The target was a bacterial MIP18 family-like domain-containing protein.

Target sequence: MPLTKEEILEALRNVYDPEIPVDIVNLGLIYDVHVGEGVVRVKMTTTASGCPVGNLIAAEARKAIGKLAETRCVLARHESMPEIEVELVDDPPWDEARVSEDGRRMLGWR

Starting nanobody, numbered sequentially along the chain: QVQLVESGGGLVQAGGSLRLSCAASGSISFVLRMGWYRQAPGKQRELVAAIKLGGRIEYADSVKGRFTLSRDNAKNTVYLQMNSLKPEDTAVYYCNVRSRGEYWGQGTQVTVSS

Predicted complex (target, then binder):
């Protein structure tokens, strides 16, 4: 069974911003998730342009998806590991308006 | 807990200027947004100006070119310089901070007479 966008987003909820106590999904950093033939592509951003830890967050995102995919391959026995691509983008720039309803509750916003 | 201290409001004639000040105190780990909203009687509260994480400043279209939001070298203090004031700028102006939690000042009245 191929990975779904929902499963990938759930795995990404385990990845947190190093300063803001919200996962990268609820913080609104994930712009796109594409699941295709043997590939998972994620487009994401950081809270500020030029953030020096952005590559570390992207690496953690790749690792989380990789762990999900590895678990799927063990259970399914027939599936090979997909190629996992995580792209950092600066456009459109992140804005606090992208924080989800759950993320707003985690931060104590109305 | 964050406390917001506002000052600088008052009565001014149209064409005049006022400078609002907001100092945030208390334990703040990060600031996602800090700035000013306003609310005129019978209207919804609206954004006036805010500094976002990364330093980008957003202004309401109705105040662009007349109002300038600035930040003190001291942390967690913002100023709103209001020039060329108009009667429609009359409102209660509220300082707002979004961080771990969202905080509002008690508001300061700005009244612009014709």
């Amino acid at each position: 069974m191929p990975l779904t966008k929902e499963e990938i987003l759930e795995a990404l909820r385990n990845v947190y911003d190093p300063e803001i106590p919200v996962d990268i999904v609820n913080l609104g950093l994930i712009y796109d998730v594409h699941v295709g033939e043997g590939v998972v592509r994620v487009k994401m951003t950081t809270t500020a342009s030029g953030c020096p830890v952005g590559n570390l967050i992207a690496a953690e995102a790749r690792k989380a998806i990789g762990k999900l995919a590895e678990t799927r391959c063990v259970l399914a026995r027939h599936e090979s590991m997909p190629e996992i691509e995580v792209e950092l983008v600066d456009d459109p720039p992140w804005d606090e308006a992208r924080v989800s309803e759950d993320g707003r509750r985690m931060l104590g916003w109305r | 807990q964050v406390q917001l201290v506002e000052s600088g409001g008052g009565l001014v004639q149209a064409g005049g200027s006022l400078r609002l000040s907001c100092a945030a105190s208390g334990s703040i780990s990060f600031v996602l947004r800090m700035g000013w909203y306003r609310q005129a009687p019978g209207k919804q509260r609206e954004l006036v100006a805010a500094i976002k994480l990364g330093g980008r400043i957003e202004y309401a279209d109705s105040v662009k070119g007349r109002f300038t939001l600035s930040r003190d070298n001291a942390k967690n203090t913002v100023y709103l310089q209001m020039n060329s004031l108009k009667p429609e700028d009359t409102a209660v102006y509220y300082c707002n901070v979004r961080s771990r939690g969202e905080y509002w000042g008690q508001g300061t009245q700005v009244t612009v007479s014709s």

All structures and binding effects described here were inferred by computation, and none was observed experimentally.

The first variant, K52→Y + S99→K, was predicted to impair binding relative to the starting nanobody, which remained the baseline. It removed a positive charge from the binder's CDR2 and added one to CDR3. Neither sequence could be placed reliably on the target, so no contacts explained the difference.

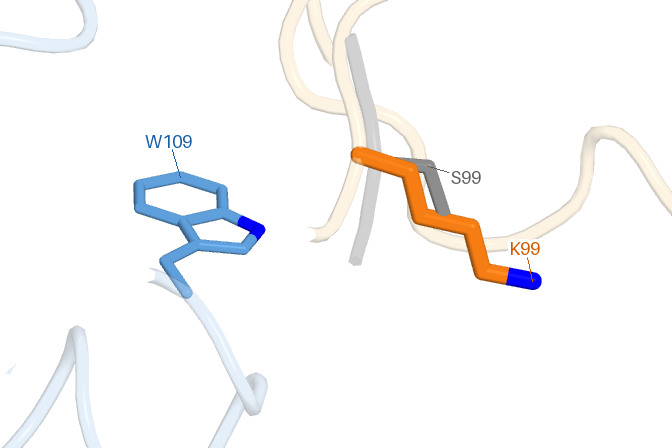
S99→K near target W109, with the old binder overlaid on the new pose, the old side chain in gray, the new one in orange and target residues in blue. In every panel, a dashed line is a polar contact in that particular model; the discussion ignores those that don't recur across predictions.

L32→D + G54→V + S99→A, one replacement in each CDR, scored below the baseline. It put a charge in place of a hydrophobic side chain, restricted a flexible glycine position and removed a hydroxyl, but the binding mode stayed uncertain.

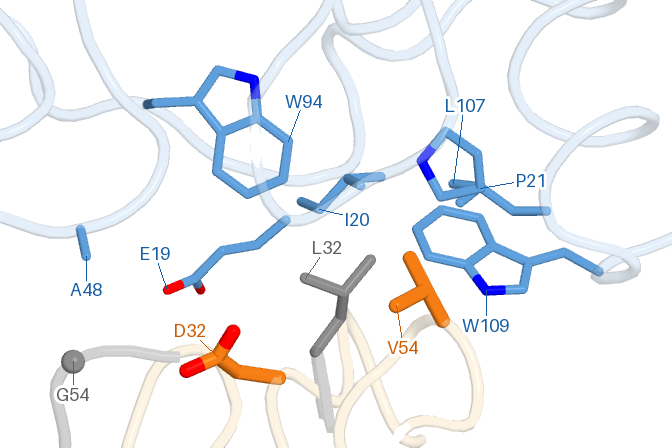
L32→D and G54→V, with target residues including I20, W94 and W109.

With L32→Y + R56→H + S99→W, the nanobody was less likely to bind, by the model. Rings now occupied all three positions, yet no dependable pose emerged from which to judge their fit.

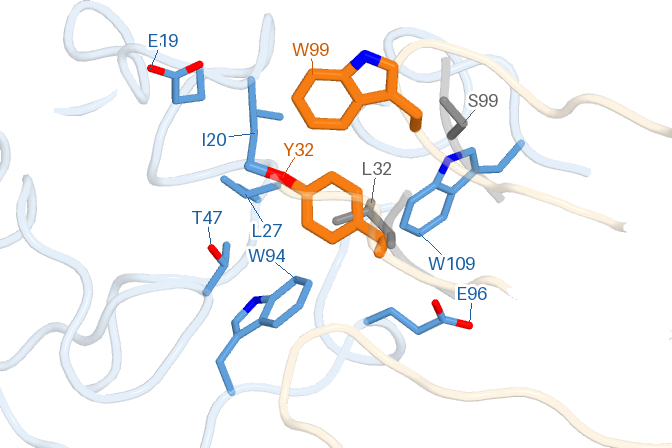
L32→Y and S99→W, with target residues including I20, W94, E96 and W109.

S29→N + L32→W + R100→Q was predicted to be harmful. This variant enlarged two CDR1 side chains and neutralized a CDR3 charge. Its placement was also unresolved, leaving the cause unknown.

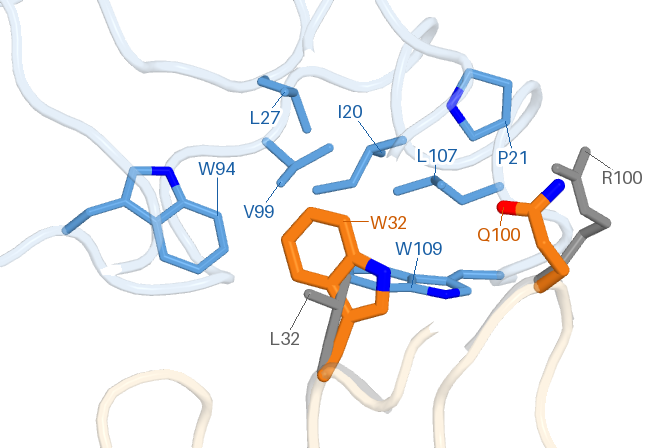
L32→W and R100→Q, with target residues including P21, W94, L107 and W109.

The CDR3 pair R98→Q + E102→D scored below the starting sequence. One side chain lost its positive charge and the other was shortened while staying acidic, with no trustworthy contacts to compare.

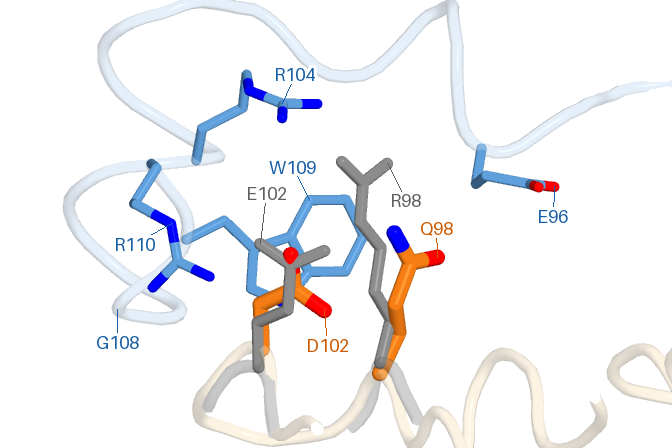
R98→Q and E102→D, with target E96, R104, G108, W109 and R110.

R98→Q + G101→L was predicted to impair binding. Here the glutamine was paired with a leucine that would be expected to limit the flexibility of CDR3. The pose remained in doubt, and the starting sequence was retained.

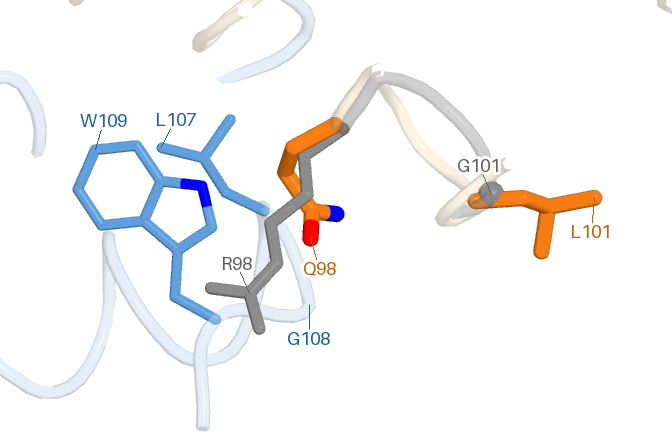
R98→Q and G101→L near target L107, G108 and W109, with the old binder overlaid on the new pose.

R33→K + L53→W was predicted to improve binding and became the baseline. Where there had been no reliable pose, binder K33 in CDR1 now lay against the target's helical E96 and formed a salt bridge with it. Binder W53 in CDR2 packed against target loop residues T47 and W94 and hydrogen-bonded to the T47 backbone. Tryptophan offers both a broad nonpolar face and a ring NH donor, which plausibly suited this site, although the two replacements could not be credited separately.

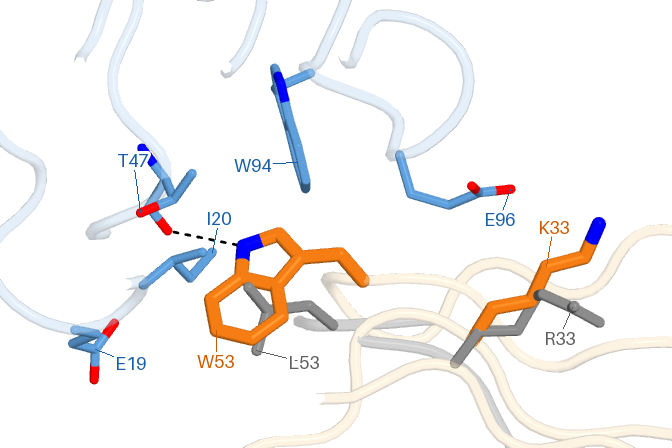
L53→W and R33→K, with target E19, I20, T47, W94 and E96.

On this background, F30→W + R98→Y was predicted to be very harmful. In the baseline, F30 of the binder's CDR1 rested on target I20 and P21. R98 in CDR3 formed a salt bridge with target E96 and leaned on W109, though it also approached the like-charged target R104. The variant had no dependable pose. Crowding by the larger ring or loss of the salt bridge might have been responsible.

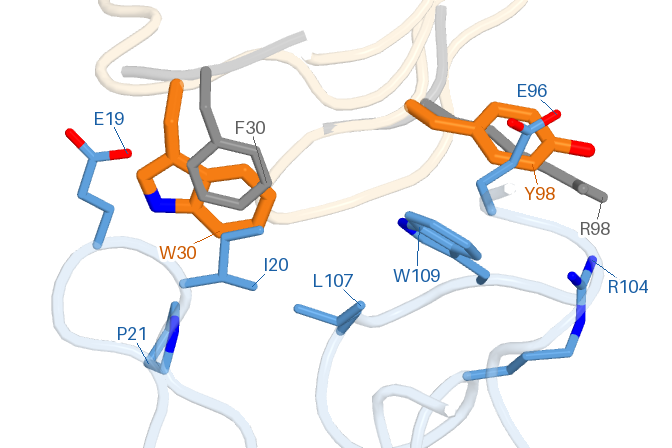
F30→W and R98→Y, with target residues including I20, P21, E96, R104 and W109.

The modelled interface deteriorated with R98→F + S99→A. Phenylalanine could not reproduce the arginine's pairing with target E96, and the pose again became uncertain. Binder S99 had hydrogen-bonded to target W109 through its backbone, which alanine could in principle also do, so suspicion fell more on position 98, without proof.

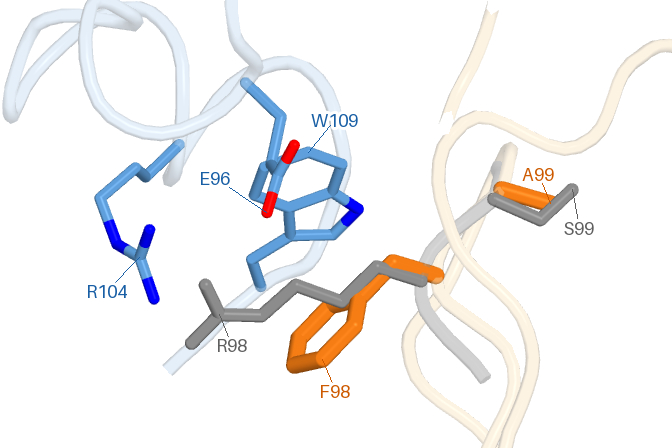
R98→F and S99→A, with target E96, R104 and W109.

L32→P + E102→G scored far below the baseline. Binder L32 had touched the hydrophobic target residues I20, W94 and W109, while binder E102 lay against W109. No reliable pose survived. Proline may have distorted CDR1, and glycine may have loosened CDR3 while removing a side chain from beside W109.

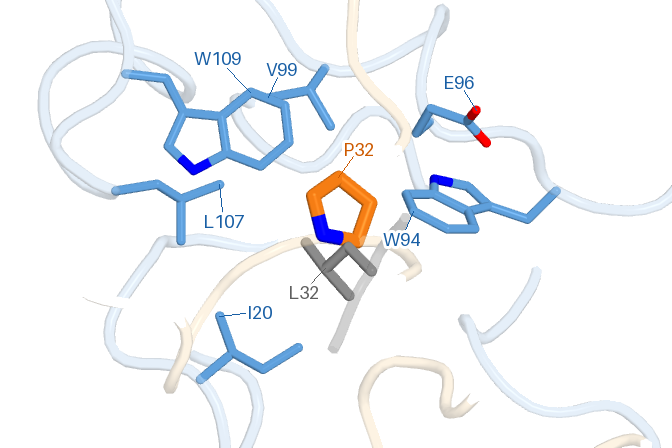
L32→P, with target residues including I20, W94 and W109.

L32→V + R100→Y made the nanobody more likely to bind, by the model, and both replacements were carried forward. Binder V32 kept the leucine's contacts with target W94 and W109, and touched E96 in place of I20. In CDR3, Y100 retained the arginine's contact with target P21 and also reached L107. Elsewhere, binder W53 gained target I20, while K33 no longer packed against E96 but kept its salt bridge. A compact side chain at 32 and an uncharged ring beside proline and leucine may have matched this nonpolar surface better, though neither was tested alone.

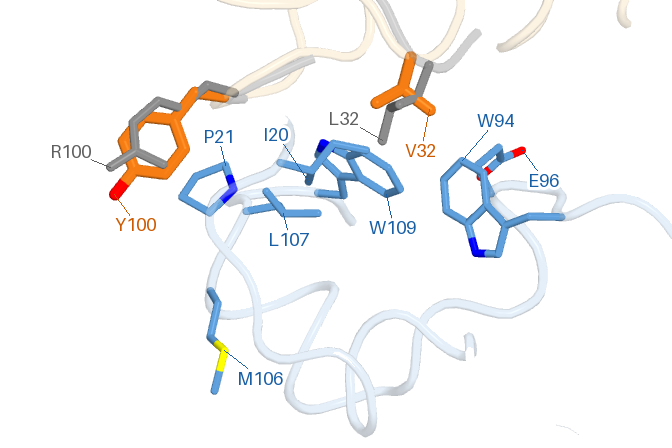
L32→V and R100→Y, with target residues including I20, P21, W94, L107 and W109.

In CDR2, K52→I + W53→F was predicted to impair binding severely. Binder I52 touched target W94 and D95 but could not form the lysine's salt bridge with D95, and the binder's acidic E58 now lay close to that aspartate. F53 still met target E19, I20 and T47, but lost W94 and the hydrogen bond to the T47 backbone. New packing of binder F30 on target L107 and binder K33 on target E96 did not compensate. Hydrophobic contact was apparently a poor substitute for the polar interactions here.

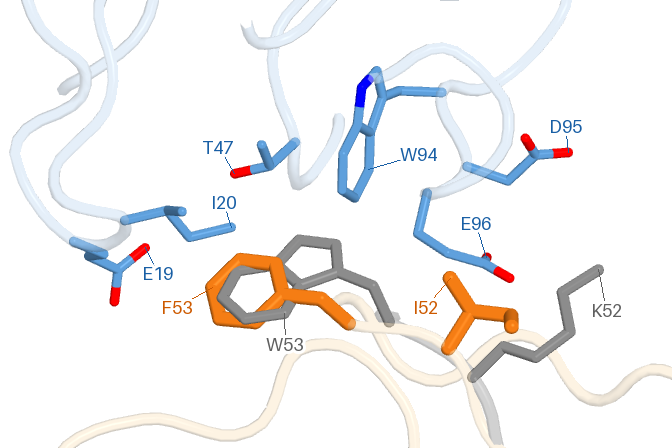
W53→F and K52→I, with target E19, I20, T47, W94, D95 and E96.

I28→V + V31→I + R98→L was predicted to be helpful, and this variant became the baseline. Neither CDR1 position made persistent contact with the target before or after. Binder R98, which by this stage no longer formed a salt bridge with target E96, had packed against target W109 while lying near R104. Leucine preserved the packing and removed the like-charge encounter, a plausible source of the gain. Neutrality alone was not a sufficient explanation, since variants with glutamine, tyrosine or phenylalanine here had scored below earlier baselines. Indirect effects of the CDR1 replacements also remained possible.

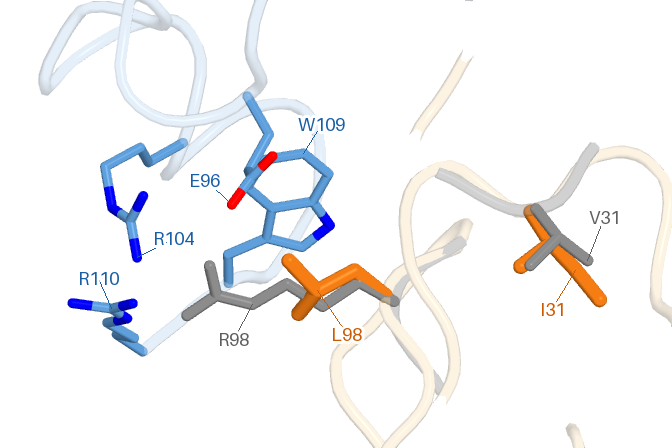
R98→L and V31→I, with target E96, R104, W109 and R110.

W53→L + Y100→R + E102→D scored below the new baseline. Binder W53 had spanned target E19, I20, T47 and W94, whereas leucine touched only T47 and made no hydrogen bond to it. R100 merely grazed target P21 and L107, where tyrosine had rested on P21. Binder E102 had packed against target W109 and hydrogen-bonded to the backbones of G108 and R110, but the shorter aspartate only brushed G108 and W109. Binder V32 also lost the contact it made with target I20 in the baseline. With all three sites weakened in the model, no single cause stood out.

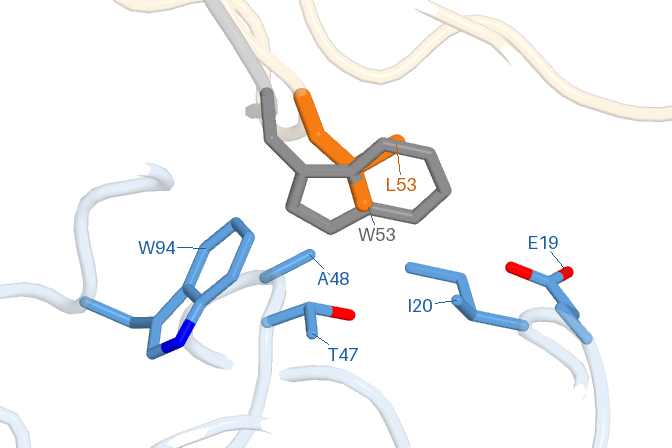
W53→L, with target E19, I20, T47, A48 and W94.

With R56→Y + E102→Y, the nanobody was much less likely to bind, by the model. In the baseline, R56 of CDR2 lay against target P93, hydrogen-bonded to the W94 backbone and formed a salt bridge with D95, while binder E102 engaged the target's G108–R110 segment. The variant could not be placed with confidence. Bulky, neutral rings probably could not reproduce these polar contacts, though either replacement might have dominated.

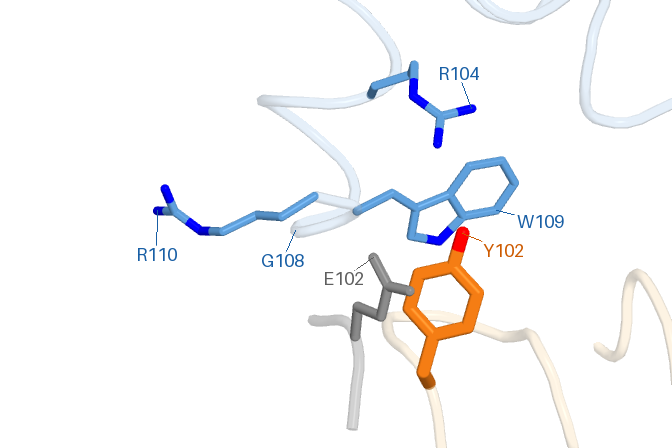
E102→Y, with target R104, G108, W109 and R110.

The modelled interface deteriorated sharply with W53→L + Y100→R + G101→P. Binder L53 again reached only target T47, although R100 packed against target P21 and L107. Binder G101 had formed a main-chain hydrogen bond with target L107, whereas proline, which has no backbone NH, made only glancing contact with L107 and G108. Binder F30, V32 and R56 lost target P21, I20 and P93, respectively, while L98 gained E96. Disrupted backbone pairing in CDR3 may have compounded the loss of the tryptophan.

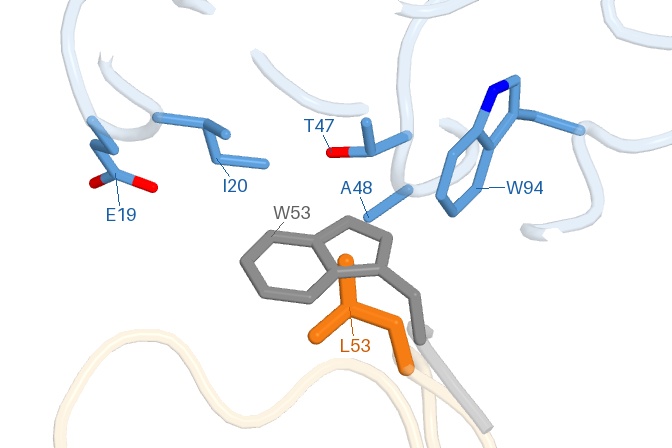
The W53→L replacement, with target residues including I20, T47 and W94.

F30→L + S99→G was predicted to be harmless, scoring about level with the baseline, which was kept. Binder L30 only skimmed target E19, I20 and P21, where phenylalanine had packed against the latter two, and binder V32 lost target I20 and E96. G99 preserved the backbone hydrogen bond to target W109. This suggested that neither the ring at 30 nor the serine side chain at 99 was essential.

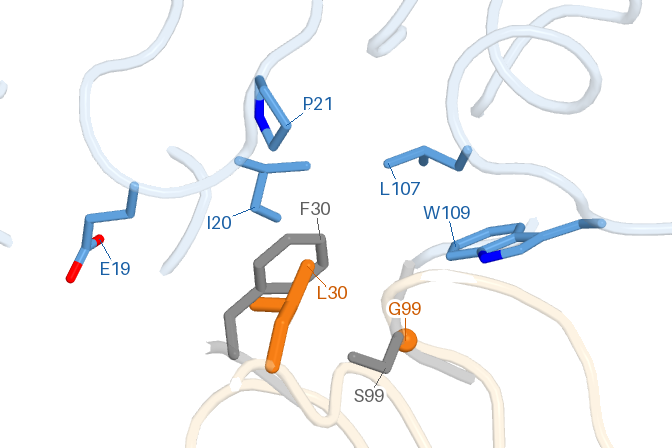
F30→L and S99→G, with target E19, I20, P21, L107 and W109.

W53→L + L98→K + Y100→R was predicted to impair binding greatly. Binder L53 was once more confined to target T47, while R100 kept the contact with target P21. K98 still packed against target W109 but returned a positive charge to the vicinity of target R104. Binder G101 exchanged its main-chain bond with target L107 for a hydrogen bond to W109, binder F30 shifted from target P21 to E19, and V32 lost I20. The result was consistent with repulsion at position 98 adding to the reduced contact at 53, although the effects were not separated.

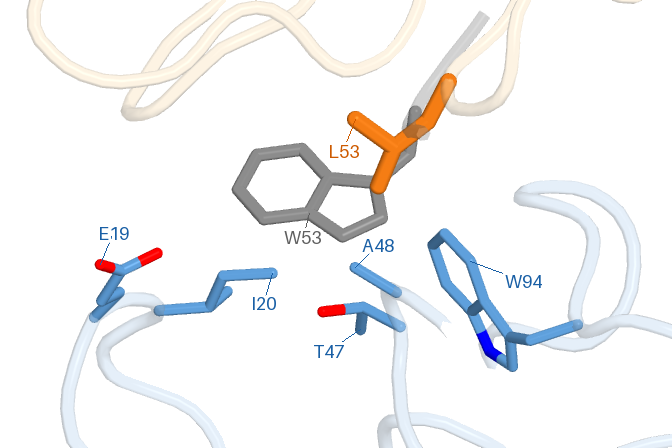
W53→L, shown among target residues including E19, T47 and W94.

The best design overall combined I28→V + V31→I + L32→V + R33→K + L53→W + R98→L + R100→Y. It was predicted to bind far better than the starting nanobody, with moderate confidence in its modelled interface.

Final sequence: QVQLVESGGGLVQAGGSLRLSCAASGSVSFIVKMGWYRQAPGKQRELVAAIKWGGRIEYADSVKGRFTLSRDNAKNTVYLQMNSLKPEDTAVYYCNVLSYGEYWGQGTQVTVSS

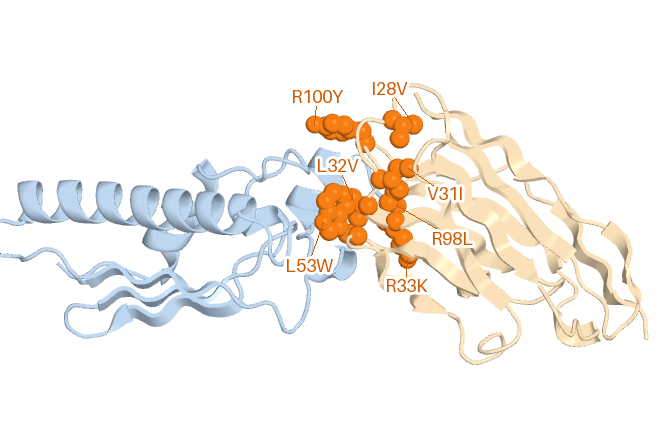
The whole final complex, with the target in pale blue, the binder in pale orange and side chains that differ from the start as orange spheres.

The predictions favored a binder that covered the target's nonpolar patch of I20, P21, W94 and W109 and met the neighbouring acids with positive charges. Binder W53 supplied broad packing and a hydrogen bond to the target's T47 backbone. Compact aliphatic side chains suited binder positions 32 and 98 beside target W109, and tyrosine suited position 100 against target P21. Binder K33 paired with target E96, and K52 and R56 with target D95. In CDR3, the backbone of positions 99, 101 and 102 hydrogen-bonded to the target's L107–W109 stretch, with glycine favored at 101 and glutamate, which also reached target R110, at 102. Binder positions 30 and 99 appeared more tolerant, accepting leucine and glycine together.

The predictions argued against smaller side chains at binder position 53, loss of the positive charges facing target D95, a positive charge at 98 near target R104, large aromatics at 32 or 98, and proline at 32 or 101. Because every variant carried several replacements, these preferences remained inferences from combinations.